Substitutions in a helical minibinder against an ESAT-6-like protein

The target, an ESAT-6-like protein from Thermogemmatispora sp.: MSDLILFAPQRLLYASRSISERTQHLQQRTPSLLDEINSISQQLPSEYYEQAYWQIMRARAFLNRSMEIRDRICMFLESAATAAQQLDQDLAQTFSDYSSSNKQ

The starting binder, 68 residues long: MTILEYTEEVVKHQEKQQVLLEKAHKIVQEYAEKGKISEEKAKEFVKLMKEVNELKDKAEKALEKIVS

Backbone model:
């Protein structure tokens, strides 16, 4: 949490955008791969399918969970970038006000 | 380690999973097209699916550090 405040807002937004694009790519392809693998692999001799079945189901369950959490992370990164921009603006105004007041 | 670094680990492991899934998918598609699968190819398919879950376990560990 505190580590994100140390990054420049531009870096946080870039990270959020990059993560979102890569996640969208995974969402478009990986579920269909898993579904097709499961459907077709049911035709394998049962000893091979049974070994793969739990692997397929666990990978599918984790994909769903990780996508949900990554969406929250992207929202958090965007919020952190907004807060960092506001802090930078507030600090800039504070220094401007201080310079104006103290040079009187 | 930052949340960004752990998130990157999750995404990298999942991208590697997708590469392995493409390979596993090709094996089962060839089986579906030809109606036959060699023992060697069937074992390769199972191995690929196990490797997918090794990557899942690594991604899950990284994800747990993000949400804990």
């Amino acid at each position: 949490m505190s580590d994100l405040i140390l990054f420049a807002p531009q870096r946080l937004l870039y990270a959020s955008r990059s993560i979102s694009e890569r996640t969208q790519h995974l969402q478009q392809r990986t579920p269909s791969l898993l579904d097709e693998i499961n459907s077709i692999s049911q035709q394998l001799p049962s000893e091979y399918y049974e070994q793969a079945y739990w692997q397929i189901m666990r990978a599918r369950a984790f994909l769903n969970r990780s996508m949900e959490i990554r969406d929250r992370i992207c929202m958090f990164l965007e919020s952190a970038a907004t807060a960092a921009q506001q802090l930078d603006q507030d600090l800039a105004q504070t220094f401007s006000d201080y310079s104006s007041s103290n040079k009187q | 380690m930052t949340i960004l670094e752990y998130t990157e680990e999750v995404v990298k492991h999942q991208e590697k999973q997708q590469v392995l899934l493409e390979k596993a998918h090709k094996i089962v598609q060839e089986y579906a097209e030809k109606g036959k699968i060699s023992e060697e190819k069937a074992k390769e398919f199972v191995k690929l699916m196990k490797e997918v879950n090794e990557l899942k376990d690594k991604a899950e560990k990284a994800l747990e550090k993000i949400v804990s």

The site was a long, mostly helical surface. Binder helix 1 ran from the target's A15 and I19, past R22 and R29, to L44, while helix 2 returned along the target's Y48, Q55, F62 and I73. All structures and outcomes here are model predictions, not experimental results.

Each mutant was made from, and compared with, the best design so far, called the template. Substitutions are always in the binder, and the residues they contact are the target's.

1. V28->L lengthened a helix 1 side chain that rested against the target's I37 and I40. Predicted binding was unchanged. Leucine also reached S41 and L44, so the extra bulk fitted, but without evident benefit.

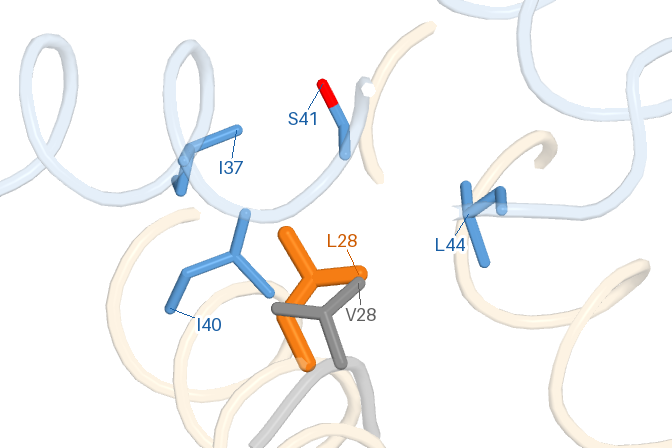
V28->L beside target I37, I40, S41 and L44, with the old side chain gray, the new one orange and target residues blue. These views use one predicted model apiece and draw its polar contacts as dashes; the text counts only contacts that most of the models share.

2. I3->V and A59->Y altered residues that grazed I73 and touched F62, respectively. The mutant was predicted to bind more weakly. Valine met L77 and tyrosine stayed against F62, but binder Q14 lost its hold on F62 and S66. The large ring may have crowded the interface, though neither substitution was tested alone.

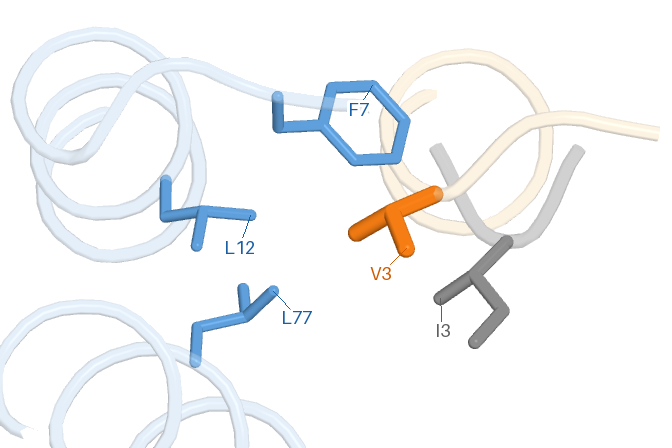
I3->V with target F7, L12 and L77, the old binder overlaid on the new pose.

3. A59->G removed the helix 2 methyl group that touched F62. This was predicted to be neutral. Glycine hardly reached the ring, while binder Q17 gained contact with it, suggesting that the methyl was dispensable.

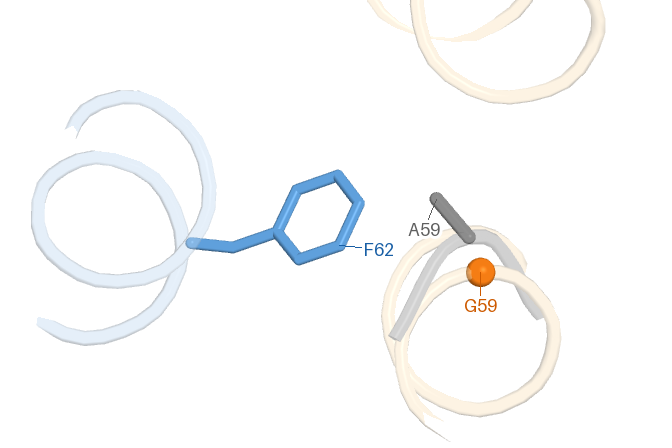
A59->G beside target F62.

4. E22->R and E60->N replaced glutamates that formed salt bridges with R29 and R65 and touched L33 and F62, respectively. The predicted effect was negative. Both bridges disappeared, although asparagine still met F62. Putting a positive charge where the target offered an arginine plausibly contributed.

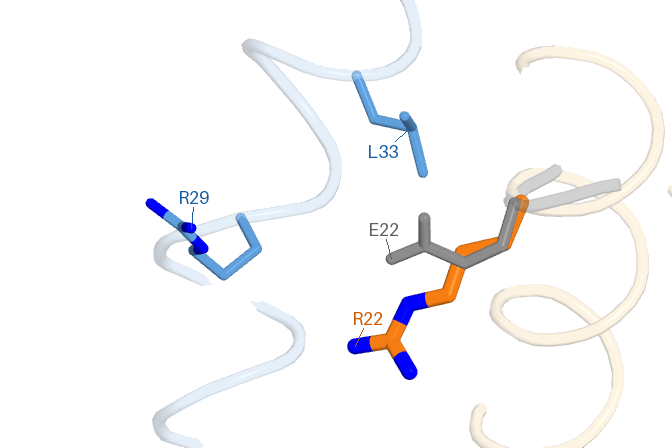
E22->R near target R29 and L33.

5. E15->W and A32->I enlarged two helix 1 residues: the glutamate paired with R22 and touched L26, and the alanine brushed I40. Together they were predicted to impair binding. Tryptophan lay against the target's H25 and L26 and hydrogen-bonded to the R22 backbone, and isoleucine engaged I40. These gains perhaps could not repay the lost salt bridge.

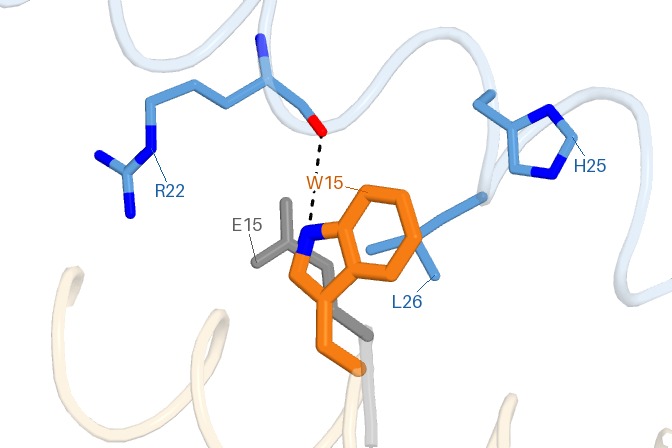
E15->W with target R22, H25 and L26.

6. V11->I added one carbon to a helix 1 side chain lying against R22. The mutant was predicted to bind more tightly and became the template. Isoleucine kept R22 and also reached T23, probably filling the space beside the target helix more completely. Smaller contact shifts elsewhere may also have mattered.

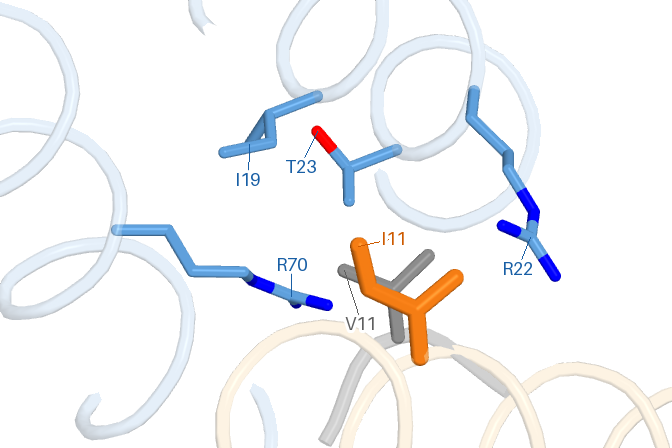
V11->I among target I19, R22, T23 and R70.

7. E15->K and E22->K reversed the charges that paired with R22 and R29. Predicted binding was reduced. Both salt bridges vanished, K15 sat close to the like-charged R22, and K22 only skimmed L33. As in mutants 4 and 5, this arginine-bearing stretch appeared to prefer acidic partners.

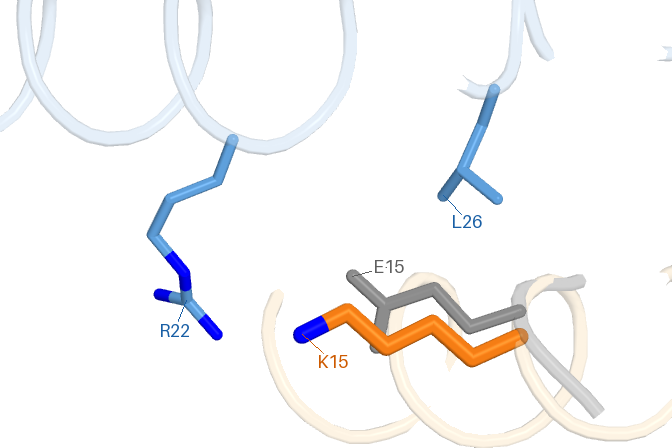
E15->K beside target R22 and L26.

8. L63->K and I66->N made the end of helix 2 more polar. Leucine had contacted F62, R65, S66 and I69, and isoleucine had contacted I73. The pair was predicted to be neutral. Neither new residue kept a stable contact, so this end may have contributed little, or new contacts from binder H13 and Q17 to F62 may have compensated.

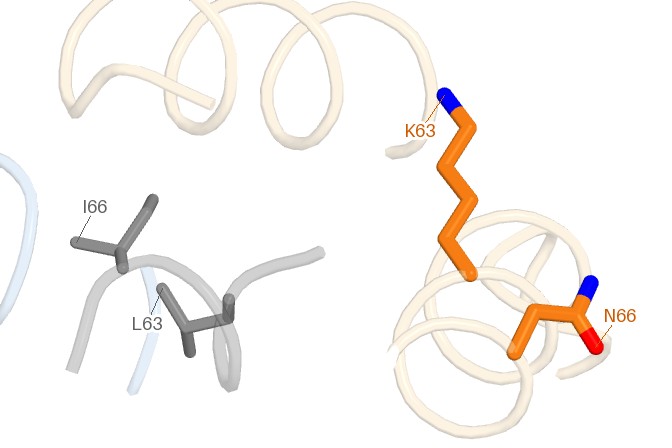
L63->K and I66->N, with the old binder overlaid on the new pose and no target residue near enough to draw.

9. E8->L replaced another salt-bridge partner of R22, while I11->V restored valine at the position touching R22 and T23. Predicted binding was unchanged, so the template kept I11. Leucine barely reached I19 and R22, and valine touched R22 and R70 but not T23. Given mutant 6, leucine may have offset the reversion, although the contacts did not show how.

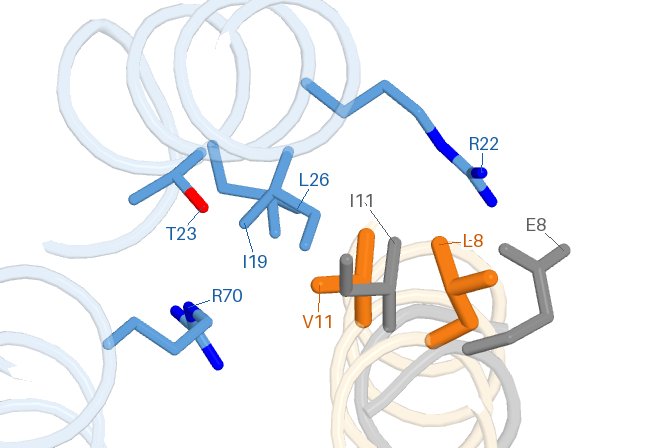
I11->V and E8->L with target I19, R22, T23, L26 and R70.

10. L21->F and L63->F put aromatic rings in place of leucines, the first nestled among the target's L33, L34 and I37, the second beside F62, R65, S66 and I69. The predicted effect was strongly negative. F21 lost L33 and reached the target's T30 and A59, while F63 retained only F62 and I69. Contacts also dropped at both ends of the binder chain, suggesting that one or both rings disturbed the overall fit.

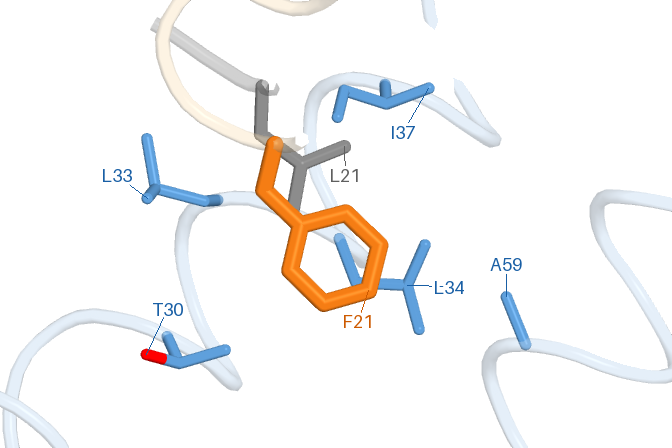
L21->F among target T30, L33, L34, I37 and A59.

11. A59->Y and I66->W enlarged the helix 2 residues touching F62 and I73. This mutant was predicted to bind more weakly. Neither ring found a lasting partner on the target. The tyrosine was shared with mutant 2, which cast suspicion on it without isolating its effect.

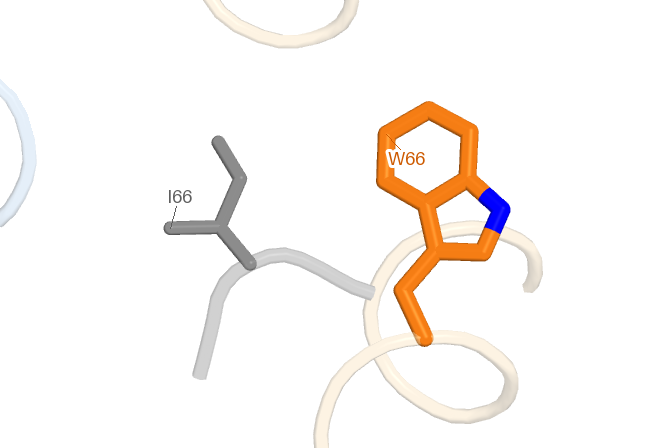
I66->W, with the old binder overlaid on the new pose and no target residue within drawing range.

12. M49->I and I66->K changed the helix 2 residues contacting Q55 and I56, and I73, respectively. They were predicted to be highly deleterious. Isoleucine kept both of methionine's partners, while lysine lost I73. Since losing I73 was tolerated in mutant 8, the branched shape at 49 or the charge at 66 may have been responsible, but the contacts left the large drop unexplained.

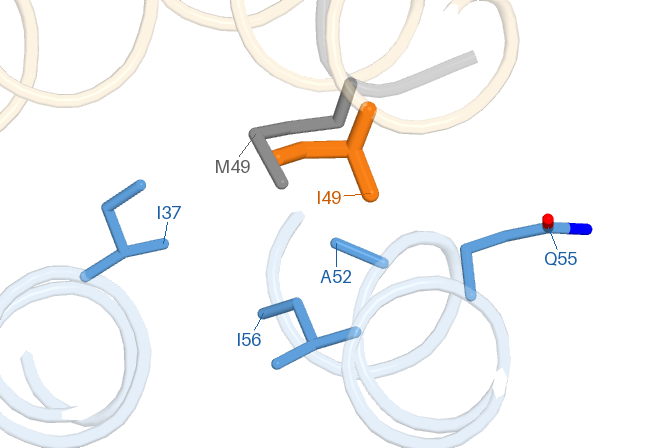
M49->I with target I37, A52, Q55 and I56.

13. E8->Q and E60->K replaced one glutamate paired with R22 and another that, in this template, touched F62 without a salt bridge. The predicted effect was negligible. Glutamine only grazed R22 and lysine kept F62, suggesting that neither negative charge was essential.

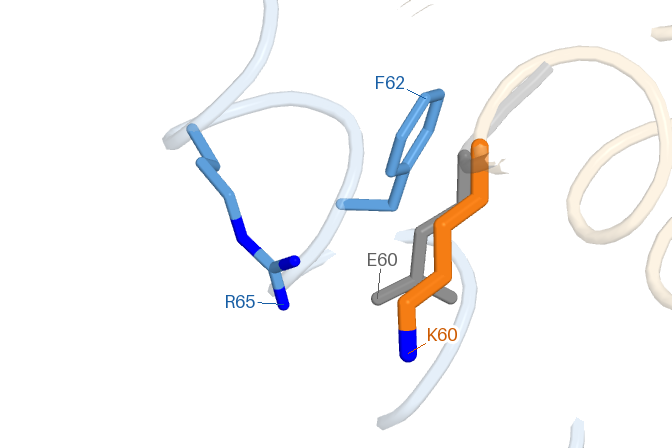
E60->K near target F62 and R65.

14. E8->Y and Q14->L altered helix 1, where the glutamate paired with R22 and the glutamine touched F62 and hydrogen-bonded to S66. Predicted binding was improved, and both substitutions entered the template. Tyrosine settled against I19, and leucine spanned L26 and F62. Added nonpolar contact may have outweighed the lost polar bonds, though the credit could not be divided.

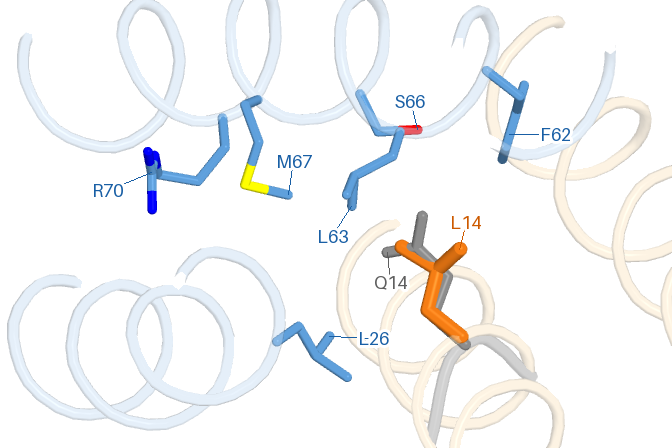
Q14->L among target L26, F62, L63, S66, M67 and R70.

15. E64->I removed a glutamate near the end of helix 2 that paired with R65. The substitution was predicted to be neutral. Isoleucine made no persistent contact, so this peripheral salt bridge seemed to be worth little.

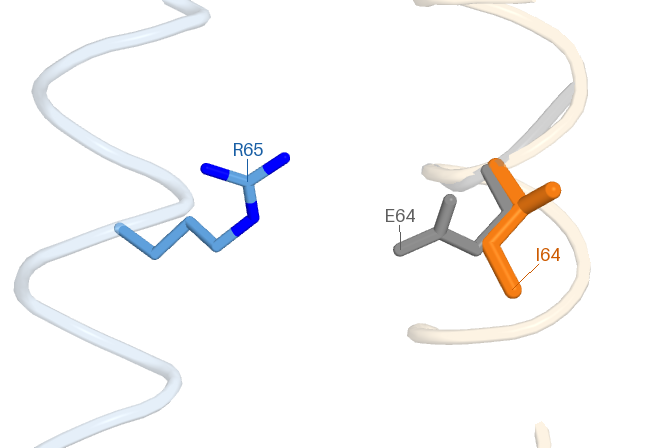
E64->I near target R65.

16. Q18->I replaced a helix 1 residue that lay against L26 and R29 and hydrogen-bonded to T30. Predicted binding stayed about the same. Isoleucine kept L26 and R29 without the hydrogen bond, suggesting that occupying the space was enough.

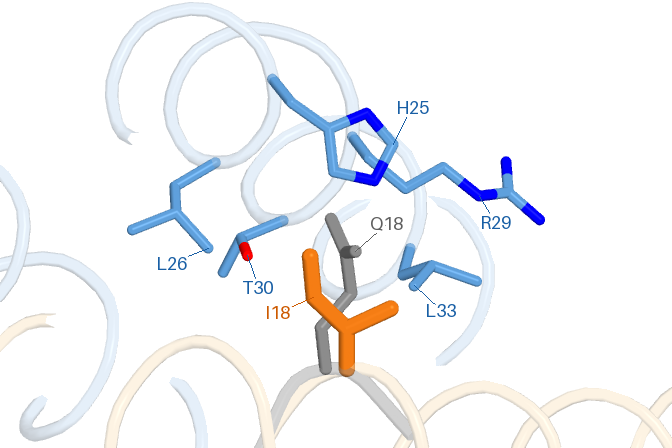
Q18->I with target H25, L26, R29, T30 and L33.

17. L14->E put a charge at the position spanning L26 and F62. The predicted effect was neutral, and the template kept leucine. Glutamate lost L26 but retained F62, hydrogen-bonded to S66 and formed a salt bridge with R70. This mixed patch apparently accepted either chemistry, so the gain in mutant 14 need not have depended on leucine.

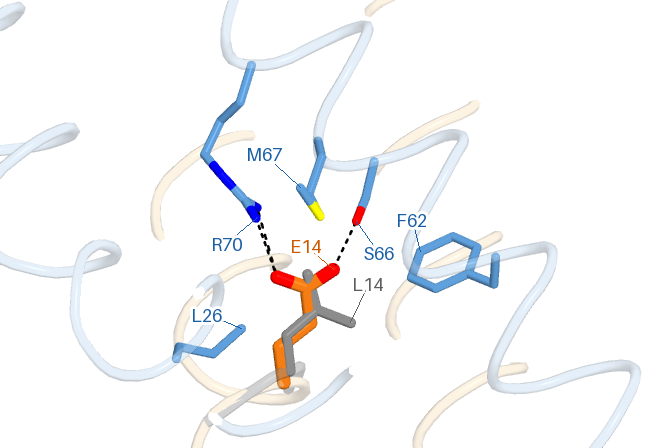
L14->E with target L26, F62, S66, M67 and R70.

18. Y31->W and A42->Q flanked the binder's loop. Tyrosine had touched Q43 and L44 and hydrogen-bonded to the Q43 backbone, while alanine had touched Y48. The pair was predicted to impair binding. Glutamine kept Y48, but tryptophan retained only L44, and binder I37 lost its own contact with L44. The missing tyrosine hydroxyl was one plausible cause.

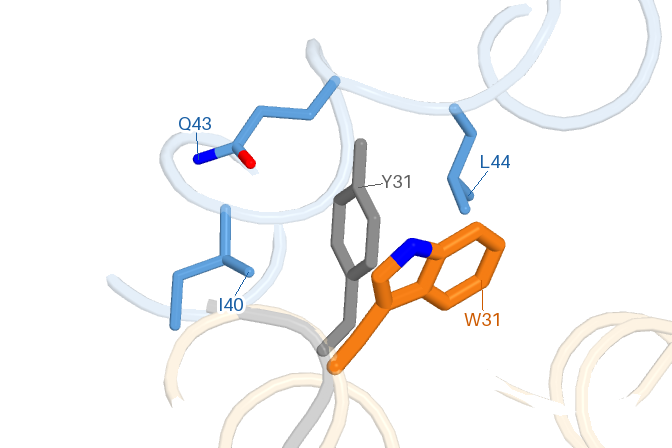
Y31->W beside target I40, Q43 and L44.

The best design overall was mutant 14, carrying E8->Y, V11->I and Q14->L. It was predicted to bind much more tightly than the starting binder, with a confidently modelled interface.

Its sequence: MTILEYTYEVIKHLEKQQVLLEKAHKIVQEYAEKGKISEEKAKEFVKLMKEVNELKDKAEKALEKIVS

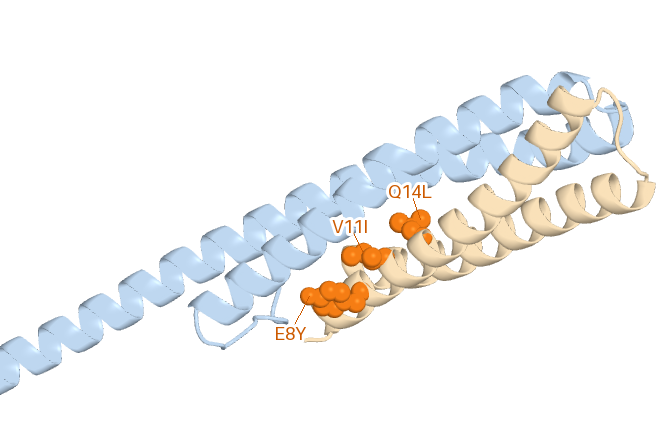
The final complex, with the target pale blue, the binder pale orange and side chains differing from the start as orange spheres.

For this target, the predictions favored fuller nonpolar contact along binder helix 1: isoleucine at 11 against the target's I19, R22 and T23, and tyrosine at 8 against I19, accompanied by leucine or glutamate at 14 beside F62. They also favored keeping binder E15 and E22 opposite the target's R22 and R29, L21 in the hydrophobic patch around L33, Y31 at Q43, and M49 against Q55 and I56, although these positions were only changed in paired substitutions. Binder F45 and H25 made broad contacts but went untested, while positions 18, 28 and 64 tolerated the aliphatic replacements tried. The predictions argued against positive charges at binder positions 15 and 22, aromatic rings at 21 and 63 together, tyrosine at 59 in either combination tried, and M49->I with I66->K.